# Nanobody substitutions at the interface with a Sel1 repeat family protein

Target, a Sel1 repeat family protein or one domain of it: MARFEINNAEHAGMGPQTITSDVFFQMGINHSIGRGVPADMVAAHMWFNLAAAQGNREAIRYRQEISQEMSASEIAEAQRHAREWLYRH

Starting nanobody, numbered sequentially along the chain: EVQLVESGGGLVQPGGSLRLSCAASGFDVEDVSLSWVRQAPGKGLEWIGRIILIGLTNYNPSLKSLVTISRDNSKNTLYLQMNSLRAEDTATYYCARAFRSDTGRPTSKTIWGQGTTVTVSS

This is the structural model for those sequences.
Amino acid sequence: MARFEINNAEHAGMGPQTITSDVFFQMGINHSIGRGVPADMVAAHMWFNLAAAQGNREAIRYRQEISQEMSASEIAEAQRHAREWLYRH
Amino acid sequence: EVQLVESGGGLVQPGGSLRLSCAASGFDVEDVSLSWVRQAPGKGLEWIGRIILIGLTNYNPSLKSLVTISRDNSKNTLYLQMNSLRAEDTATYYCARAFRSDTGRPTSKTIWGQGTTVTVSS
């Protein structure tokens, strides 16, 4: 148990969460410019929220910038979608 | 003070090309998303395209083959290159911040300049 826990701790900071945040960030970018998907600022904001929750600093910056193009209700919708995603996954 | 000043408009013949400039002050062009928008006489606003912070662009699908957006960060200037101009491209052209690309409508946060007029006529 103790030996296995030490190995798991060494991998925890470099595991799938870091890779996941980069994927979420790229999904945010793709939706913000309509790359491979229709452009959708609510979806972009949602993905940037998920990336930011995983520690992606660029996602915080991009979320702030796209929020300038969004209404308060659209931002709230994006935040609800991100919370729902986290709850189910 | 935040300002956007468009320039480079004028009279151009059909089939011609023109590059418009948008000089920014009060912020760095590389730190924000910026759009080009136009308004033909008697018509509504038409979103042309956008450049985002990392320099990627997206365009109105109906205009994509005719326009290129770029920026020069050292001059704090945004550009719109237009090619193969037609009479229907006659409009006042604006650069804008916080313009809604997905609806093609301004918001209370939208910042834009006075515009520059392009006339395409033989």

The site was mostly helical. Target Ile29, Ile33 and Tyr62 offered a hydrophobic surface to the binder's CDR2 loop, while target Arg61, Glu65, Glu69 and Glu74 formed salt bridges with binder Asp31, Arg97, Arg50 and Arg100, respectively.

All structures and effects came from computational prediction, and nothing was measured in the laboratory. Each step modified the reference, meaning the best design so far, and was compared with it. Substitutions were carried forward only where stated.

## CDR3 and the CDR1–CDR2 surface

In step 1, following p.Ser101Pro, predicted binding was greatly reduced. Ser101 in CDR3 had only grazed target Met41 and Glu69, and the variant could not be placed reliably on the target. Such light contacts did not explain the loss, although proline may have restricted the loop unfavorably.

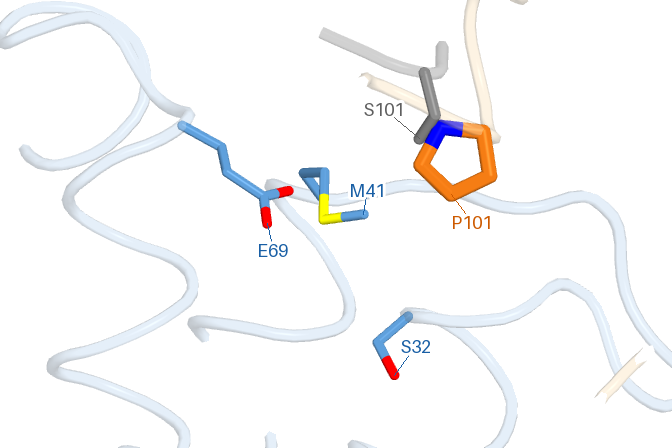
The p.Ser101Pro substitution, with the old side chain in gray, the new one in orange, and target Ser32, Met41 and Glu69 in blue. Dashes in these pictures mark polar contacts in a single prediction; the text goes by what most predictions agree on, which may be fewer bonds.

In step 2, the p.Ile52Leu + p.Ser101Pro mutant looked like a large setback in the prediction. Ile52 in CDR2 had rested against target Ile29 and Ile33, and no dependable complex emerged. Proline alone had done similar damage, so the effect of leucine remained unknown.

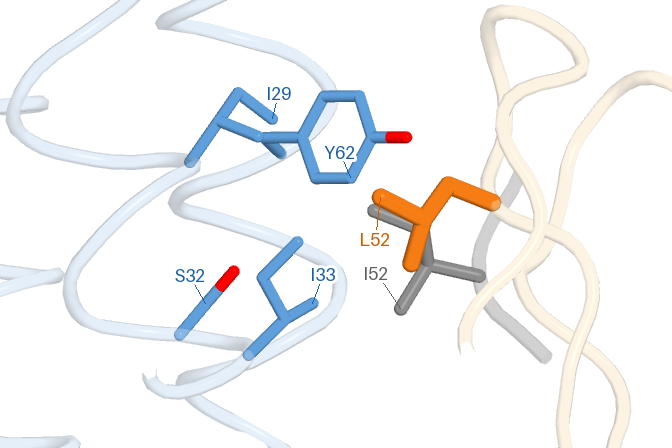
The p.Ile52Leu substitution beside target Ile29, Ile33 and Tyr62.

Computationally, the step 3 binder carrying p.Val32Asn + p.Leu56Gln bound far less favorably than the reference. Binder Val32 had lain against target Glu65, and binder Leu56 against target Ile33. The variant's placement was uncertain. Polar amides may have replaced these nonpolar contacts poorly, but the two effects were not separated.

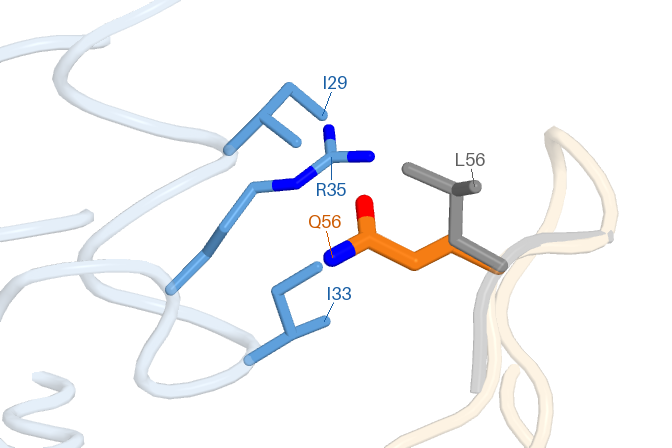
The p.Leu56Gln substitution, overlaid on the reference pose, with target Ile29, Ile33 and Arg35.

In step 4, following p.Ser33Tyr, modelled binding fell sharply. Ser33 in CDR1 had formed a backbone hydrogen bond to target Glu65, whereas the variant had no well-defined binding mode. That bond required no particular side chain, suggesting that the aromatic ring was too bulky here.

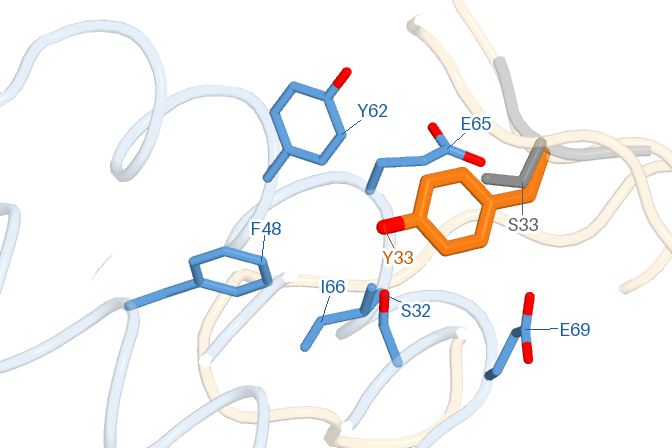
The p.Ser33Tyr substitution, overlaid on the reference pose, among target Tyr62, Glu65, Ile66 and Glu69.

In step 5, the p.Asp31Arg mutant looked neutral in the prediction. Asp31 in CDR1 had paired with target Arg61, while arginine merely brushed target Glu65. Tolerance of this charge reversal suggested that the salt bridge contributed little.

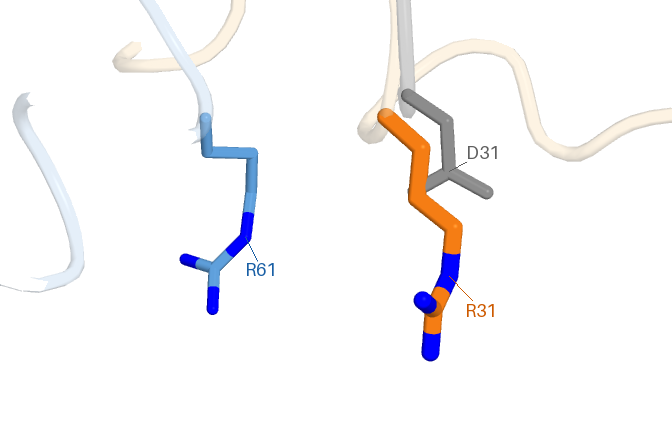
The p.Asp31Arg substitution near target Arg61.

Computationally, the step 6 binder carrying p.Leu53Ser + p.Arg100Asn bound much less favorably than the reference. Binder Leu53 had contacted target Arg61, Tyr62 and Glu65, and binder Arg100 had paired with target Glu74. The variant's orientation was unresolved. Loss of hydrophobic bulk, positive charge or both could have been responsible.

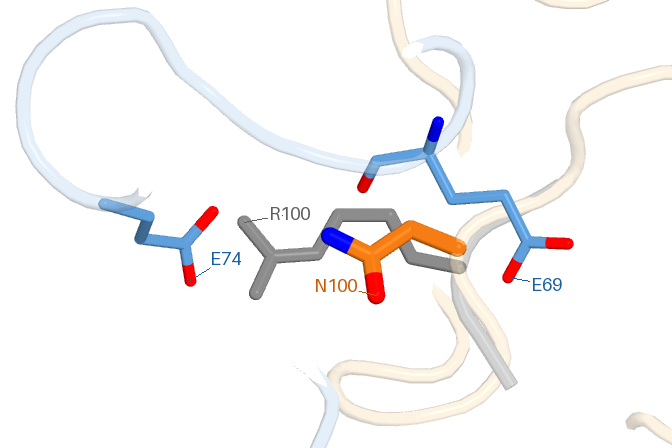
The p.Arg100Asn substitution, overlaid on the reference pose, with target Glu69 and Glu74.

In step 7, following p.Thr107His, predicted binding was reduced. Thr107 in CDR3 had lightly touched target Gln68 and Glu69, and the variant gave no trustworthy arrangement. The imidazole ring may have fitted poorly, but the contacts offered no clear cause.

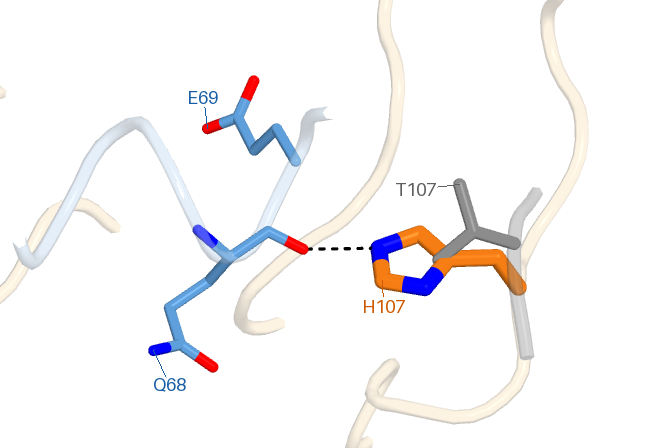
The p.Thr107His substitution beside target Gln68 and Glu69.

## Binder position 33 and the CDR2 contacts

In step 8, the p.Ser33Ile + p.Arg105Glu mutant was a predicted improvement and became the reference. Binder Ile33 kept the backbone hydrogen bond to target Glu65 and added packing against Glu65 and Ile66. Binder Ile52 reached target Tyr62, while binder Asn58 lost its hydrogen bond to the backbone of target Ile33. Neither residue at binder position 105 contacted the target consistently. The added nonpolar packing was a plausible explanation, although an effect of the charge reversal could not be excluded.

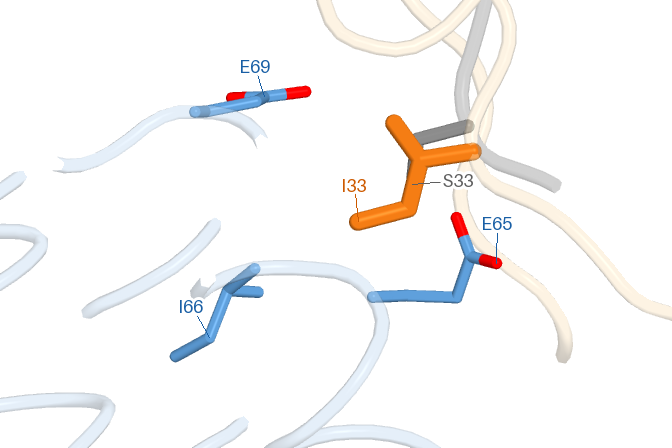
The p.Ser33Ile substitution with target Glu65, Ile66 and Glu69.

Computationally, the step 9 binder carrying p.Ile33Ser + p.Leu56Gly bound far less favorably than the reference. Serine retained the backbone bond but gave up packing against target Glu65 and Ile66. Glycine only skimmed target Ile33 and Arg35, where leucine had packed against the former. Removing nonpolar surface from two loops probably accounted for the decline.

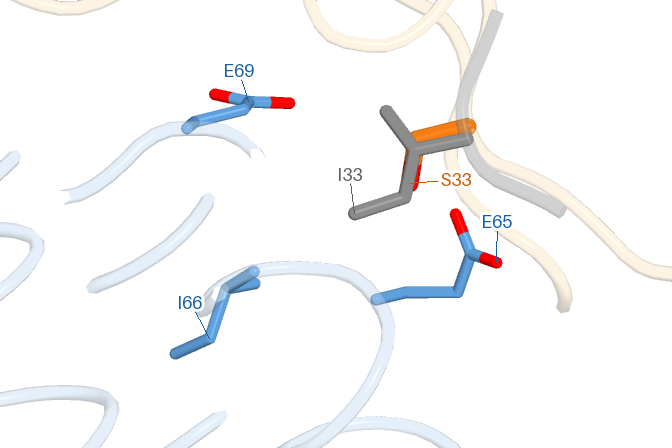
The p.Ile33Ser substitution with target Glu65, Ile66 and Glu69.

In step 10, following p.Leu56Ile, modelled binding was weakened. Leucine's packing against target Ile33 gave way to marginal contacts with target Ile29, Ile33 and Arg35, and binder Ile33 lost its contact with target Ile66. Because the two isomers differ in branching, shape appeared to matter in addition to hydrophobicity.

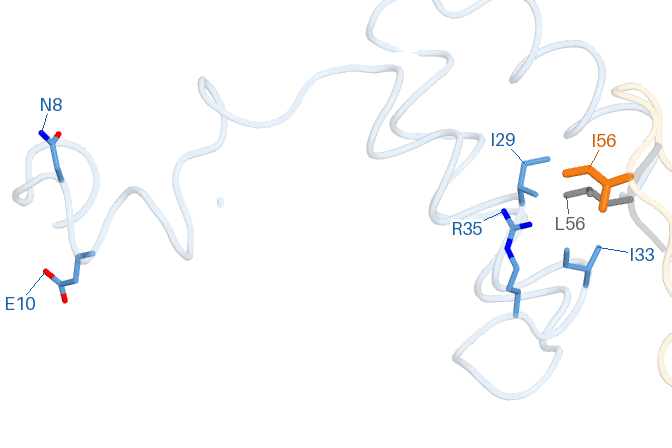
The p.Leu56Ile substitution near target Ile29, Ile33 and Arg35.

In step 11, the p.Arg50Val mutant looked like a setback in the model. Arg50 in CDR2 had formed a salt bridge with target Glu69 and a hydrogen bond to the backbone of target Ser32. Valine instead leaned on target Ile33. Binder Asn58 and Ser101 gained hydrogen bonds to the target backbone, while binder Ile33 and Leu56 lost packing. This rearrangement apparently did not compensate for arginine's reach and charge.

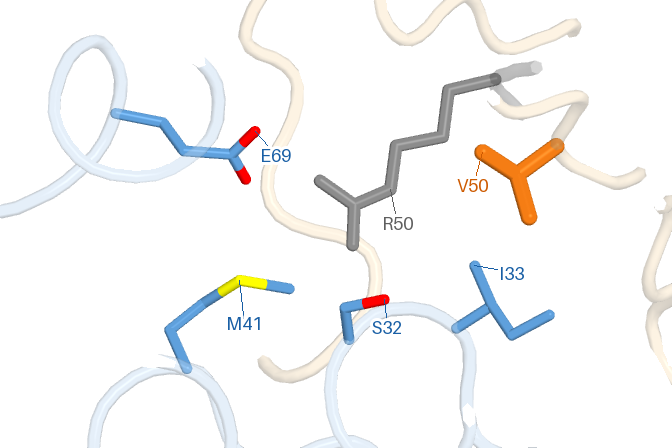
The p.Arg50Val substitution among target Ser32, Ile33, Met41 and Glu69.

Computationally, the step 12 binder carrying p.Ile33Ser + p.Ile54Asp bound comparably to the reference. Serine again lost packing against target Glu65 and Ile66, and binder Ile52 lost contact with target Ile29 and Tyr62. Aspartate gave up isoleucine's contact with target Ile29 but kept the backbone bond and packing to target Tyr62, adding another hydrogen bond to it. That bond may have offset the lost packing, although neither substitution was tested alone on this reference.

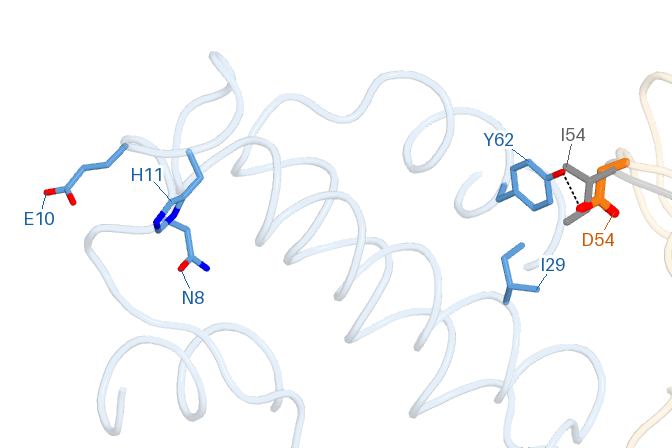
The p.Ile54Asp substitution near target Ile29 and Tyr62.

## CDR3 and the surface around target Glu69

In step 13, following p.Leu56Ile + p.Arg100Asn, predicted binding was greatly diminished. Binder Leu56 had contacted target Ile33, and binder Arg100 had paired with target Glu74, but the variant could not be positioned with confidence. The decline exceeded that of p.Leu56Ile alone, suggesting that a short, neutral amide could not replace the salt bridge.

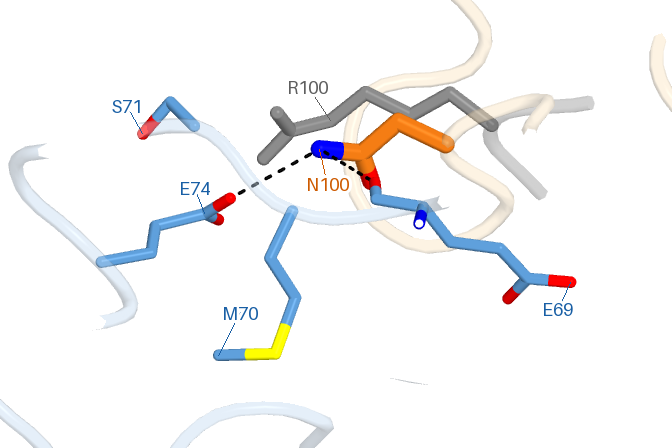
The p.Arg100Asn substitution with target Glu69, Met70, Ser71 and Glu74.

In step 14, the p.Ala98Gly + p.Asp102Tyr mutant looked like an improvement in the prediction, and both substitutions were retained. Binder Ala98 had rested on target Gln68, whereas glycine only grazed Gln68 and Glu69. Tyrosine removed a negative charge near target Glu74 and settled against Ala39 in a target loop. Binder Arg50 and Thr107 gained packing against target Glu69, and Thr107 hydrogen-bonded to the backbone of target Gln68. Relief of repulsion, a closer loop fit allowed by glycine, or both may have helped.

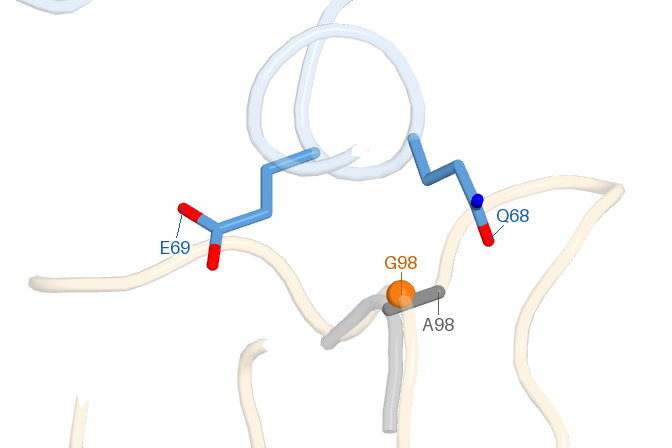
The p.Ala98Gly substitution beside target Gln68 and Glu69.

Computationally, the step 15 binder carrying p.Ser101Pro bound more favorably than the reference and replaced it. Serine had by then formed a hydrogen bond to target Glu69, which proline exchanged for packing against target Met41 and Glu69. Binder Tyr102 gained a hydrogen bond to the backbone of target Ser32, although binder Ile33 lost contact with target Ile66. The contrast with step 1 suggested that the intervening substitutions had positioned the loop to accommodate proline's rigid, nonpolar ring.

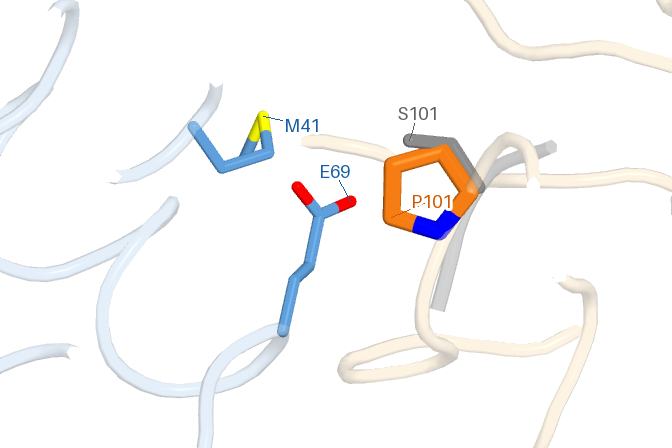
The p.Ser101Pro substitution with target Met41 and Glu69.

In step 16, following p.Val32Arg + p.Arg50Thr, computed binding dropped steeply. Binder Val32 had contacted target Glu65, and binder Arg50 had engaged target Ser32 and Glu69. No reliable complex was obtained. Losing Arg50 was probably costly, as in step 11, and crowding at binder position 32 may have contributed.

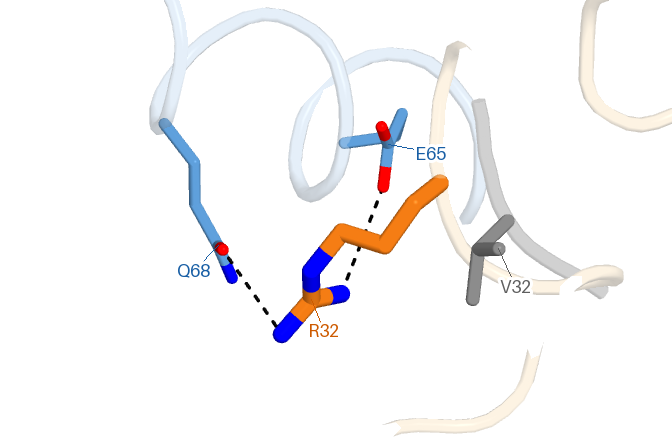
The p.Val32Arg substitution near target Glu65 and Gln68.

In step 17, the p.Tyr102Ser mutant looked equivalent to the reference in the model. Tyrosine's packing against target Ala39 and Met41 and its bond to target Ser32 disappeared. Serine made no persistent contact, while binder Arg97 gained a hydrogen bond to target Gln68. The ring thus seemed dispensable, and any benefit at this position in step 14 may have come from removing aspartate.

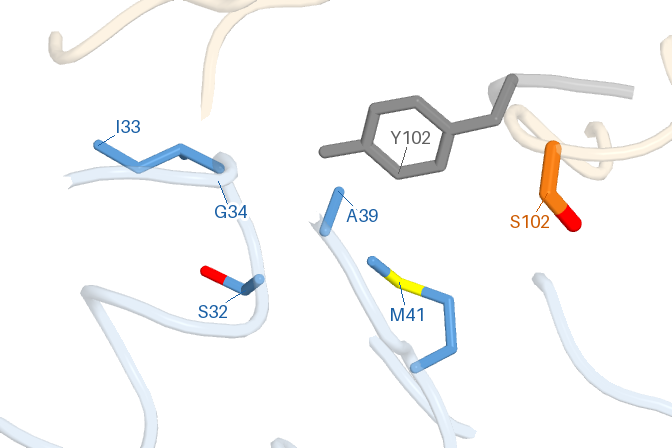
The p.Tyr102Ser substitution near target Ser32, Ala39 and Met41.

Computationally, the step 18 binder carrying p.Pro101Ile bound far less favorably than the reference. Isoleucine did not maintain proline's contacts with target Met41 and Glu69. Binder Tyr102 lost its bond to target Ser32, and binder Thr107 disengaged from target Gln68 and Glu69. New packing by binder Ile33 and Arg100 did not compensate. Proline therefore appeared to supply a loop geometry that hydrophobicity alone could not.

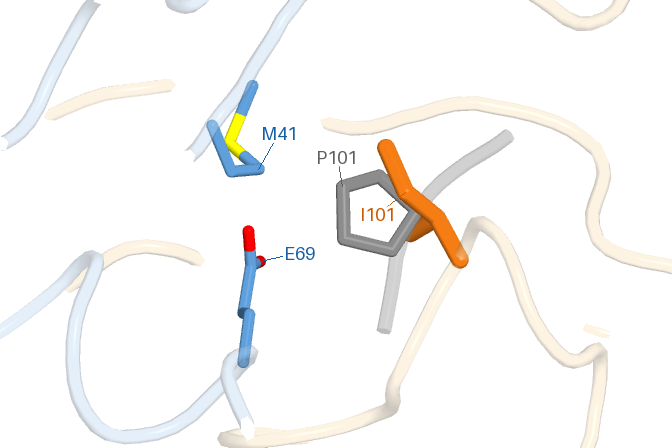
The p.Pro101Ile substitution with target Met41 and Glu69.

## CDR2 at target Tyr62

In step 19, following p.Ile54Asn, predicted binding was enhanced, and the substitution was retained. Both residues packed against target Tyr62 and formed a backbone hydrogen bond to it, while binder Tyr102 lost its bond to target Ser32. These contacts did not explain the gain, although step 12 was also consistent with a polar residue suiting this position.

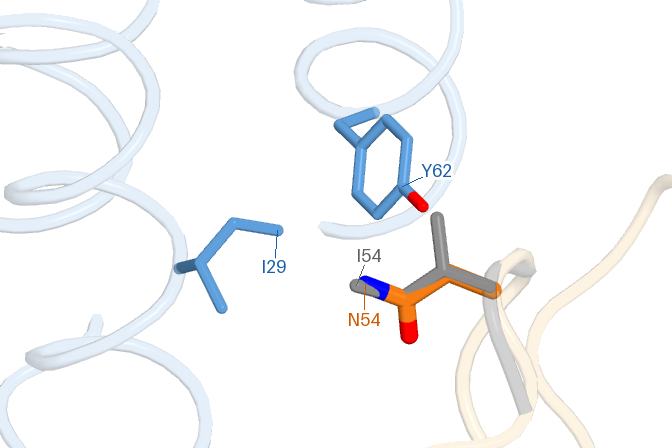
The p.Ile54Asn substitution beside target Ile29 and Tyr62.

## The interface as a whole

The best design carried p.Ser33Ile + p.Ile54Asn + p.Ala98Gly + p.Ser101Pro + p.Asp102Tyr + p.Arg105Glu. Its interface was confidently modelled, and its predicted binding was far better than that of the starting nanobody.

Its sequence was: EVQLVESGGGLVQPGGSLRLSCAASGFDVEDVILSWVRQAPGKGLEWIGRIILNGLTNYNPSLKSLVTISRDNSKNTLYLQMNSLRAEDTATYYCARGFRPYTGEPTSKTIWGQGTTVTVSS

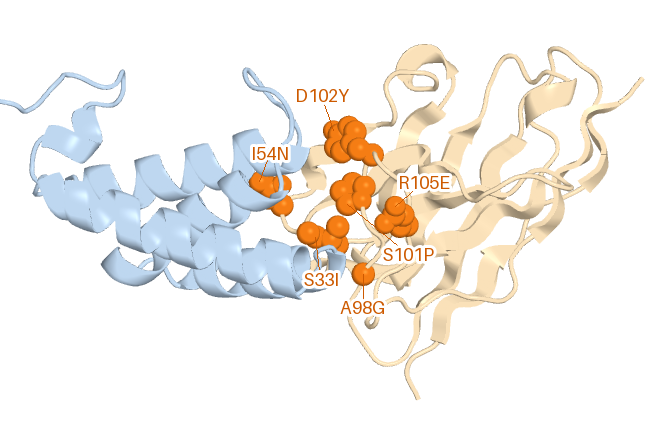
The whole final complex, with the target in pale blue, the binder in pale orange and side chains differing from the start as orange spheres.

The predictions favored a binder that met the target's glutamates with arginines and its nonpolar surface with well-fitted aliphatic residues. Support was clearest for binder Arg50 opposite target Glu69 and less direct for Arg100 opposite Glu74, while the pairing of binder Arg97 with target Glu65 went untested. Binder Leu56 was preferred against target Ile33. Binder Val32, Ile33, Ile52 and Leu53 supplied further packing, although their individual contributions were not isolated. Binder position 54 favored asparagine, and position 101 favored proline once other substitutions were in place. Binder position 31 tolerated a charge reversal, and position 102 accepted tyrosine or serine.

On the binder, the predictions disfavored tyrosine at 33, loss of arginine at 50 or 100, isoleucine at 56 or 101, and histidine at 107. More tentatively, they argued against a negative charge at 102 and against trading the leucines at 53 and 56 for small or polar residues.